# Designing a minibinder against a YopX domain protein

The target is the YopX protein domain-containing protein from Schleiferiaceae.

Target sequence: MFGEKRYRLRIDDKIVGYKRVMSESYEFYSRNGLWWSGHQLYYKQIDEYSGLKDRNNQHLYELDIVEYRIDTGIERKGVILWNTKDKCFCIKDLEDTGYLPICVDDVYLFSSKDLKFHSYLFINPEIMERLGIKDE

Starting binder: MKLDIDLKGKSKRERYELFIINLQKIKDGGYSKEEIRLKLIQLYEIFLVKNPKYFDDKTKRIIRKEIKDALL

Here is the predicted structure of the unmutated complex.
């Protein structure tokens, strides 16, 4: 099924813009996420939009580190990753084993109210190394 | 708000029954839709993330489906 897709564009640890794919033939680019044109941007890496915004209405992308709470008000931090086995985006906790899927069979388990953007994994090489994640 | 479920020292049947009992308590507890969703995330974590070794692949798929259905 084809619909609008969103991506963040990078050269290593620097965000250079964003991409929206509206249909098979229509791609739009923006340096700031506000002004869109058909002129392609140069980039080396691309991060896919997770399908959720945070509580501040900010789009959450692959490799975003988020704050999340699911019990007693204790904040956790996790990174948004694509899980190829389960074919879904997940939140991999920074301190614990395992991961929690953002959705199960296209039904959302998490909501925007649960999440707050914290940082990017690609500017936190110590965390990236500890988790064993490669940014290719 | 935090679920506290102990799976140590239980049989396979008892562990699945604990899942069903807690799922039913969540569904029938008079919670708001948002509270239910948060409790279902906790249930998912307890059974499928923290304790997956206690369940075979068929049972894990059933648990995933039952959590999904409860979200709908």
């Amino acid at each position: 099924m084809f619909g609008e897709k969103r991506y963040r564009l990078r050269i290593d640890d620097k965000i250079v813009g964003y991409k929206r794919v509206m249909s098979e033939s229509y791609e739009f680019y923006s340096r700031n996420g506000l002004w869109w044109s058909g002129h392609q941007l140069y980039y080396k890496q691309i991060d896919e939009y997770s399908g959720l915004k945070d509580r501040n209405n900010q789009h959450l992308y692959e490799l975003d580190i988020v704050e999340y709470r699911i019990d007693t008000g204790i904040e956790r931090k996790g990174v948004i990753l694509w899980n190829t086995k389960d074919k879904c985006f997940c939140i991999k906790d920074l301190e614990d084993t395992g991961y929690l899927p953002i959705c199960v069979d296209d039904v959302y388990l998490f909501s925007s109210k649960d999440l707050k953007f914290h940082s990017y994994l690609f500017i936190n090489p110590e965390i990236m190394e500890r988790l064993g994640i490669k940014d290719e | 708000m935090k679920l506290d479920i102990d799976l140590k020292g239980k049989s396979k049947r008892e562990r699945y029954e604990l899942f069903i009992i807690n799922l039913q308590k969540i569904k029938d507890g008079g919670y708001s839709k948002e509270e239910i969703r948060l409790k279902l995330i906790q249930l998912y974590e307890i059974f499928l993330v923290k304790n997956p070794k206690y369940f075979d692949d068929k049972t894990k798929r059933i648990i995933r489906k039952e959590i999904k259905d409860a979200l709908l």

All structures and binding outcomes here are predictions, with no experimental measurements behind them.

## Helix 2 and the binder's C-terminal end

Trial 1 combined p.Val49Trp in binder helix 2 with p.Lys68Val in helix 3. The predicted effect on binding, judged against the baseline (the best design so far), was a large reduction. Val49 had rested against target Gly98, and Lys68 had formed a salt bridge with target Asp105. The variant could not be placed reliably, so crowding and the lost charge are only possible explanations.

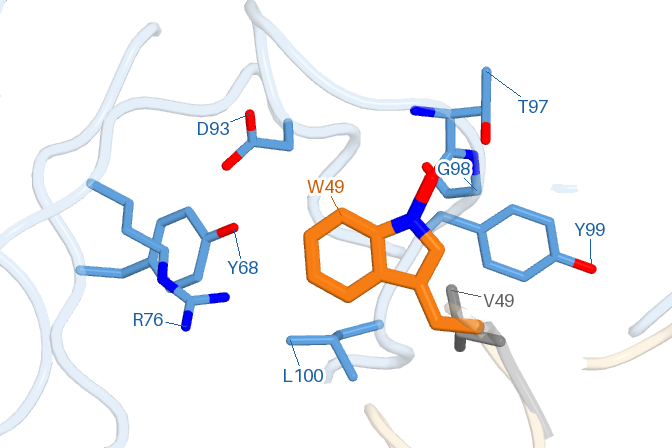
Binder p.Val49Trp near target Gly98 and Tyr99, with the old side chain gray, the new one orange and target residues blue. Only one of the repeated predictions is pictured each time, with dashes for its possible hydrogen bonds; the discussion ignores those that don't recur across predictions.

Trial 2 paired p.Lys50Gln with p.Leu72Arg, and the modelled complex was strongly destabilized. Lys50 had paired with target Asp96, while the terminal Leu72 had touched target Val107. No dependable pose emerged, but glutamine cannot form a salt bridge, and arginine puts charge where a hydrophobic contact had been.

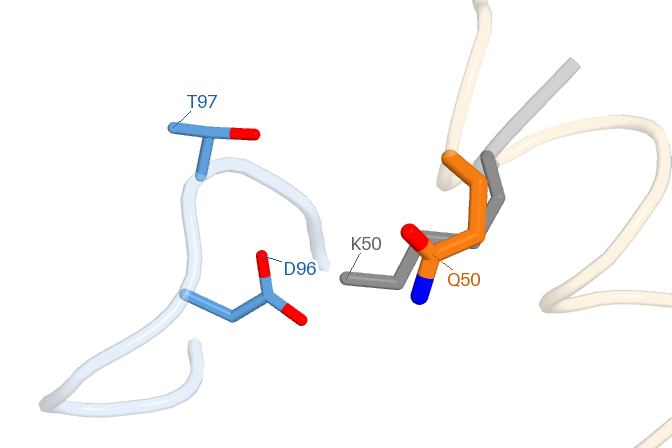
Binder p.Lys50Gln beside target Asp96 and Thr97.

In trial 3, the mutant carrying p.Arg37Ile, p.Leu38Arg, p.Glu45Ala and p.Lys50His was expected to bind less avidly than the baseline. Binder Arg37, Glu45 and Lys50 had formed salt bridges with target Asp114, Arg76 and Asp96, respectively, whereas Leu38 had only grazed the surface. Removing those pairs from helix 2 plausibly hurt, though the new arrangement was uncertain.

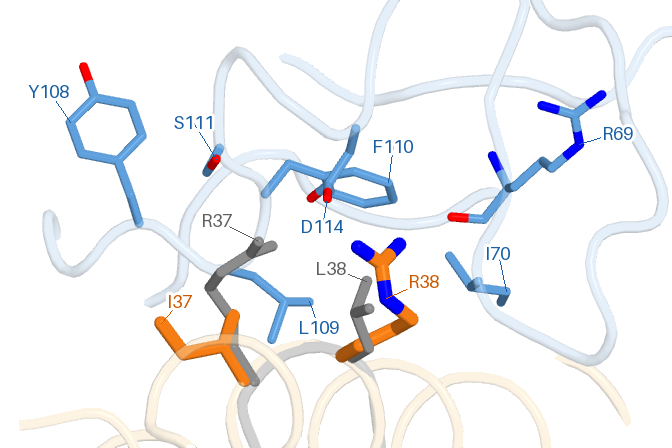
Binder p.Arg37Ile and p.Leu38Arg, overlaid on the earlier pose near target Ile70, Leu109 and Asp114.

Trial 4, p.Val49Phe with p.Leu72Ile, was computed to be strongly negative for binding. The original residues had met target Gly98 and Val107, and their replacements could not be located with confidence. Packing against glycine means lying close to the backbone, so both aromatic substitutions at position 49 may have lacked room.

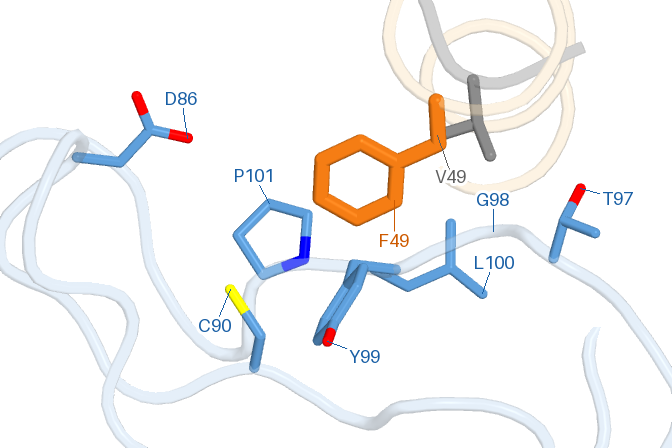
Binder p.Val49Phe near target Gly98, Tyr99 and Leu100.

Trial 5 introduced p.Lys2Met, p.Arg37Tyr, p.Lys50Arg and p.Leu71Lys. Their predicted effect was a large loss of binding, with no trustworthy pose. Lys2 had been peripheral, and position 50 kept its charge. Likelier liabilities were losing Arg37's salt bridge and placing lysine where Leu71 had covered the hydrophobic target residues Val107 and Leu109. The starting design remained the baseline.

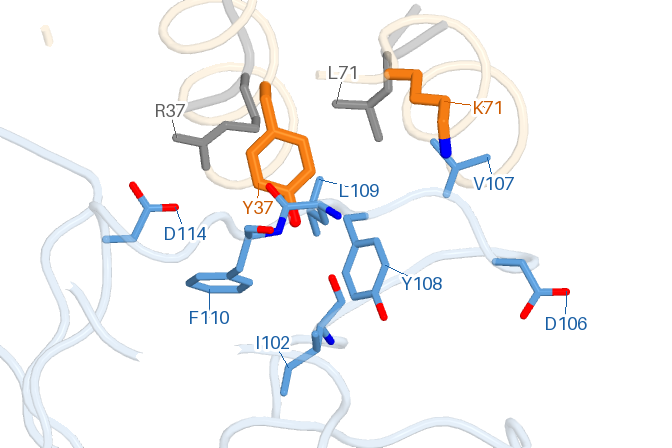
Binder p.Arg37Tyr and p.Leu71Lys, overlaid on the earlier pose near target Val107, Leu109 and Asp114.

## Around target Asp114 and Leu109

Trial 6 combined p.Arg15Lys with p.Leu38His, which stabilized the modelled complex. Position 15, in helix 1, had no persistent target contact before or after. Leu38 had merely brushed target Arg69, Ile70 and Asp114, whereas His38 hydrogen-bonded to Asp114. A donor probably suits that carboxylate better than leucine does, although the substitutions were not separated.

The gain came despite the loss of salt bridges from binder Glu34 to target Lys113 and from binder Lys68 to target Asp105. Both substitutions entered the baseline.

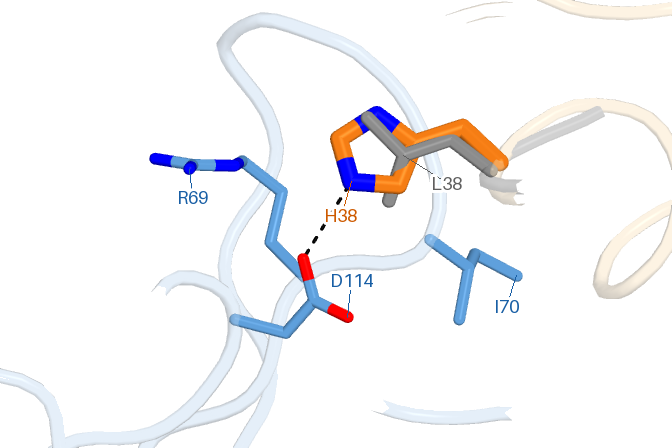
Binder p.Leu38His with target Arg69, Ile70 and Asp114.

The trial 7 mutant, with p.His38Trp and p.Tyr44Trp, was predicted to bind far less avidly than this baseline. His38 had supplied the bond to target Asp114, and Tyr44 had lain against target Pro101 and Leu109. Either site might be too tight for an indole ring, but there was no reliable structure to check.

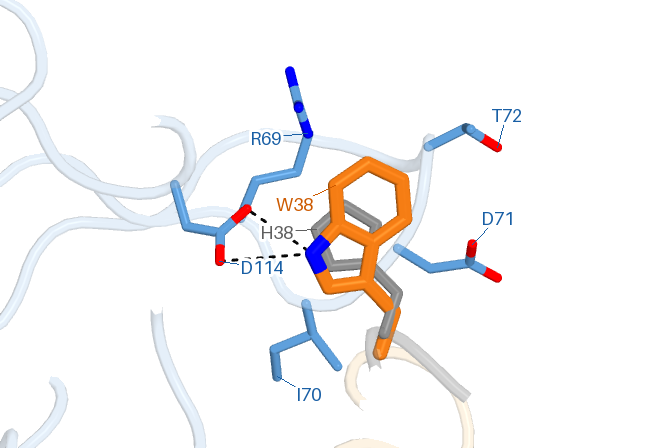
Binder p.His38Trp near target Ile70, Asp71 and Asp114.

Trial 8 tested p.Lys2His, p.Arg37His, p.Leu40Tyr and p.Ile67Phe, and the computed result was strongly negative. Arg37 had hydrogen-bonded to target Ser111 and the Leu109 backbone while pairing with Asp114, a network that the shorter, mostly neutral histidine would struggle to reproduce. Binder Leu40 and Ile67 had only skimmed target Leu109. With the pose unresolved, the fit of their larger replacements was unknown.

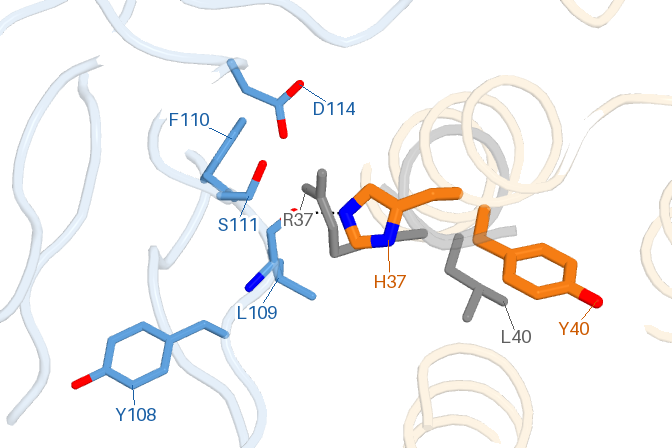
Binder p.Arg37His and p.Leu40Tyr near target Leu109, Ser111 and Asp114.

Trial 9 brought together p.His38Ile, p.Lys50Val, p.Lys68Tyr and p.Leu71Trp. The effect was a steep fall in predicted binding, without a credible pose. Hydrophobic residues replaced polar partners of target Asp114 and Asp96, while bulky rings replaced the side chains lying along target Val104, Asp105, Val107 and Leu109. Either kind of change could have contributed.

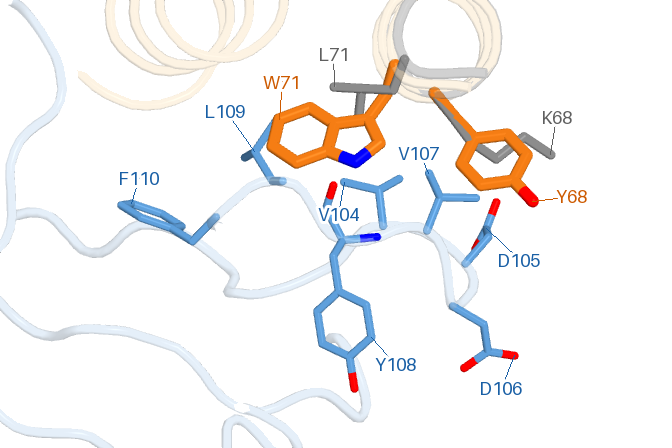
Binder p.Lys68Tyr and p.Leu71Trp, overlaid on the earlier pose near target Val104, Val107 and Leu109.

## Facing target Ile70, Arg76 and Asp96

Trial 10 made p.Gln42Tyr and p.Glu45Gln in the middle of helix 2, and was predicted to destabilize the complex greatly. Tyr42 still touched target Ile70 but lacked Gln42's hydrogen bond to its backbone. Gln45 lay against target Ile70 and Leu100, without Glu45's salt bridge to Arg76. Packing apparently could not make up for the missing polar interactions.

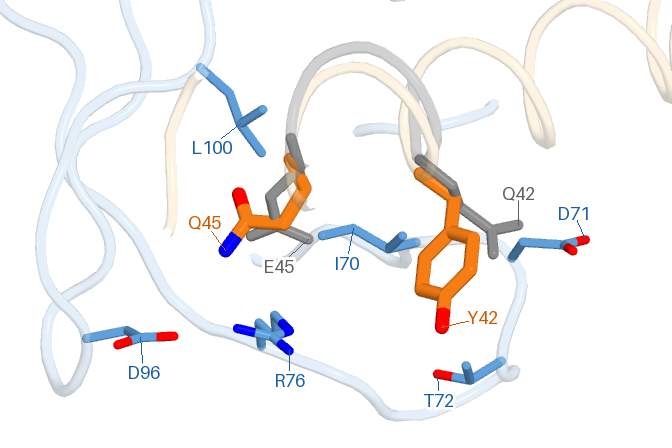
Binder p.Glu45Gln and p.Gln42Tyr with target Ile70, Arg76 and Leu100.

In trial 11, the p.Ile41Met, p.Glu45Trp, p.Lys50Asp and p.Lys68His mutant was expected to bind much less avidly. Met41 retained contact with target Ile70, Leu109 and Phe110, and His68 added a hydrogen bond to the target's Asp105 backbone. However, Trp45 lay against target Arg76 with no charge to pair with it, and Asp50 faced target Asp96, probably turning attraction into repulsion. Binder Gln42 also lost its hydrogen bond, and Tyr44 its contact with target Leu109.

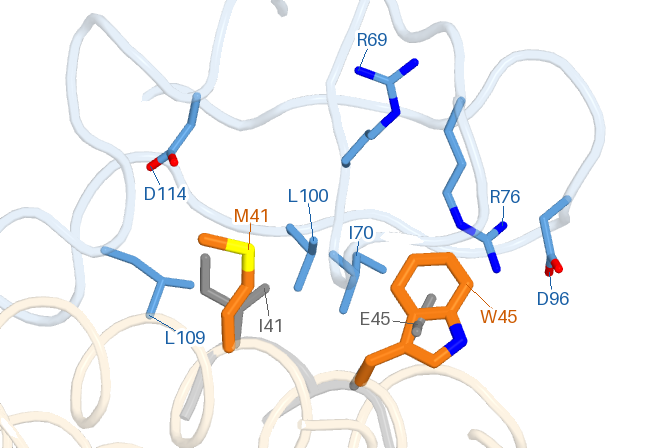
Binder p.Ile41Met and p.Glu45Trp among target Ile70, Arg76, Asp96 and Leu109.

Trial 12, p.Lys50Asn with p.Lys68Tyr, was computed as strongly unfavorable for binding. Asparagine gave up the charge that had paired with target Asp96, and a rigid ring replaced the flexible lysine along target Val104, Asp105 and Val107. No convincing pose was available to distinguish these possible costs.

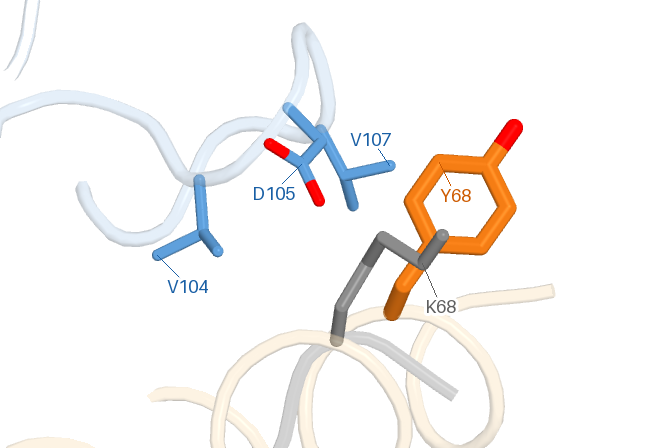
Binder p.Lys68Tyr, overlaid on the earlier pose beside target Val104, Asp105 and Val107.

Trial 13 combined p.Lys2Glu, p.Glu34Asp, p.Ile41Leu and p.Lys50Gly. The predicted effect was a large reduction in binding, and the binder's placement was uncertain. Positions 2 and 34 had been near target Asp71 and Asp114. Leucine changed the shape of the side chain facing target Ile70, Leu109 and Phe110, while glycine removed Lys50's charge and may have loosened the helix.

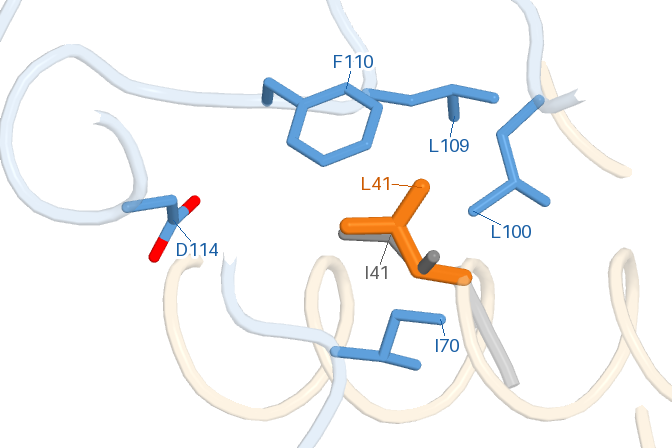
Binder p.Ile41Leu near target Ile70, Leu109 and Phe110.

## The start of helix 2 and the surface around target Val104

Trial 14 paired p.Glu34Asp with p.Arg64Met, strongly destabilizing the modelled complex. Glu34 had sat near the like-charged target Asp114, and Arg64, in helix 3, had leaned on target Val104. The variant had no well-defined pose, and the old contacts do not explain so large a loss.

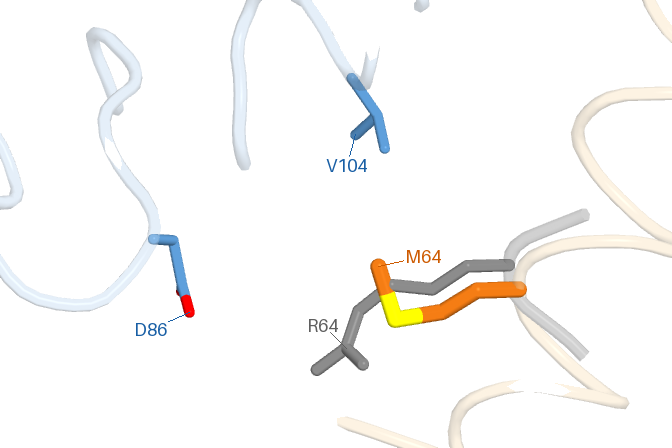
Binder p.Arg64Met with target Asp86 and Val104.

The trial 15 mutant carried p.Tyr16Phe, p.Ser32Thr, p.Glu34Asp and p.Lys68Arg, and was predicted to bind about as well as the baseline. Positions 16 and 32 made no lasting target contact. Asp34 gained a salt bridge to target Lys113, and Arg68 kept lysine's packing while bonding to the target's Asp105 backbone. Binder Arg37 lost its hydrogen bond to target Ser111.

Nothing was carried forward, but the tolerance of Asp34 here suggests that p.Arg64Met was the more damaging substitution in trial 14.

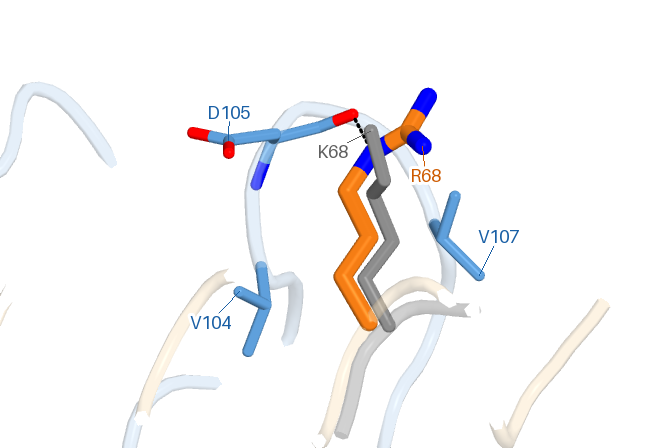
Binder p.Lys68Arg alongside target Val104, Asp105 and Val107.

Trial 16, p.Glu34Gly with p.Tyr44Leu, was computed as roughly flat for binding. Glycine removed a negative charge near target Asp114, and Leu44 kept contact with target Leu109 but not Pro101. Among other shifts, binder Leu40 gained packing against target Leu109, Glu45 moved from target Leu100 to Ile70, and Arg37 lost its backbone hydrogen bond. Gains and losses may have cancelled, and the baseline stayed unchanged.

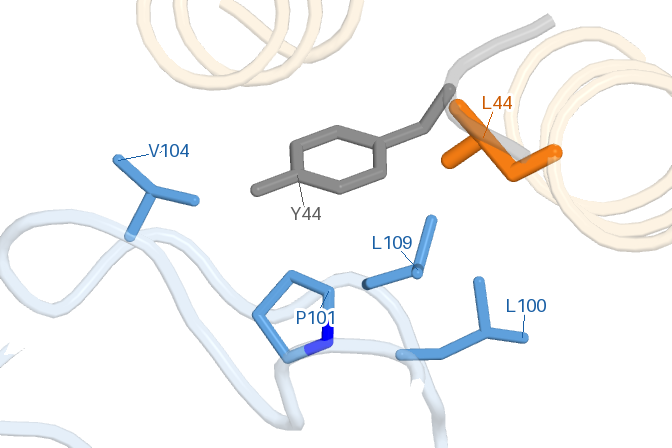
Binder p.Tyr44Leu near target Pro101, Val104 and Leu109.

## The binder's termini and the face of helix 2

Trial 17 introduced p.Met1Gly, p.Lys2Arg, p.Ile20Met and p.Leu72Gln, and the predicted outcome was a more stable complex. Gly1 dropped a faint contact with target Thr72, Arg2 lay near the like-charged target Arg76, and position 20 in helix 1 still had no regular target contact. Gln72 touched target Val107 as leucine had, and His38 gained packing against target Asp71. These contacts do not clearly explain the improvement. All four substitutions joined the baseline.

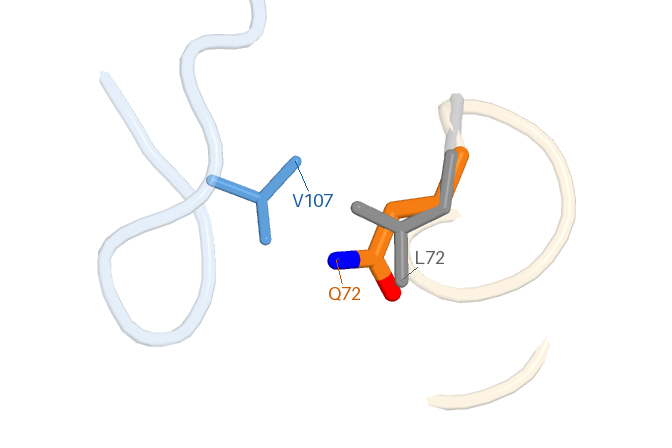
Binder p.Leu72Gln beside target Val107.

In trial 18, the mutant with p.Arg37Phe, p.His38Asn, p.Val49Tyr and p.Leu71Pro was expected to bind far less avidly than the updated baseline. The binder adopted a different pose. Phe37 lay against target Cys103, Val104, Val107 and Leu109 without arginine's polar bonds, and Asn38 brushed target Asp105 instead of bonding to Asp114. Tyr49 and Pro71 no longer held the target, and proline may also have distorted helix 3.

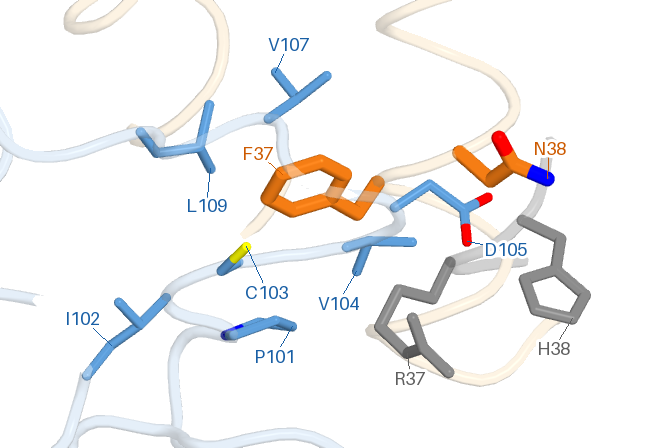
Binder p.Arg37Phe and p.His38Asn near target Val104, Asp105 and Leu109, with the old binder overlaid on the new pose.

Trial 19, p.Arg37Asn with p.Tyr44Ile, was computed to be strongly negative for binding and gave no reliable pose. Asparagine is uncharged and probably too short to span target Leu109, Ser111 and Asp114 as Arg37 had. Leucine had been tolerated at position 44, but beta-branched isoleucine could also have contributed. Neither substitution was kept.

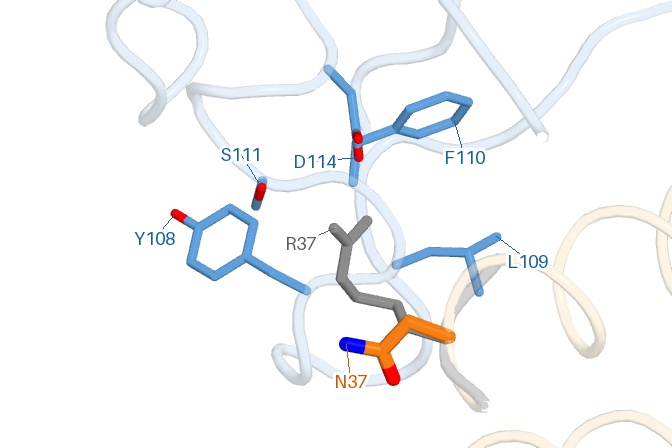
Binder p.Arg37Asn, overlaid on the earlier pose near target Leu109, Ser111 and Asp114.

## The interface as a whole

The best design came from trial 17 and was predicted to bind far better than the start. It carried p.Met1Gly, p.Lys2Arg, p.Arg15Lys, p.Ile20Met, p.Leu38His and p.Leu72Gln.

Final sequence: GRLDIDLKGKSKREKYELFMINLQKIKDGGYSKEEIRHKLIQLYEIFLVKNPKYFDDKTKRIIRKEIKDALQ

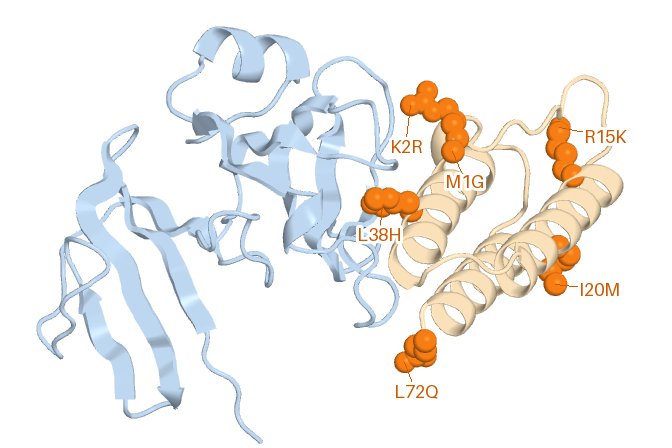
The final complex, with the target pale blue, the binder pale orange and side chains that differ from the start as orange spheres.

No substitution was tested alone, so the preferences at individual positions are inferences. The predictions favor a hydrophobic center, with binder Ile41, Tyr44 and Leu71 covering target Ile70, Leu100, Pro101, Val107, Leu109 and Phe110. Beside it, they favor a compact Val49 against target Gly98, and long, basic side chains at binder positions 64 and 68 near target Val104.

Around that center, they favor matched polar partners. Binder Arg37 engages target Asp114, Ser111 and the Leu109 backbone, and His38 also bonds to Asp114. Binder Gln42 meets the target's Ile70 backbone, while Glu45 and Lys50 pair with target Arg76 and Asp96. Every variant that replaced Arg37, Glu45 or Lys50 had weaker predicted binding, whereas the termini and position 34 allowed more freedom.

The predictions argue against aromatic residues at binder position 49, an acid facing target Asp96, lysine, proline or tryptophan at position 71, and giving up the polar pairs of helix 2 for extra bulk.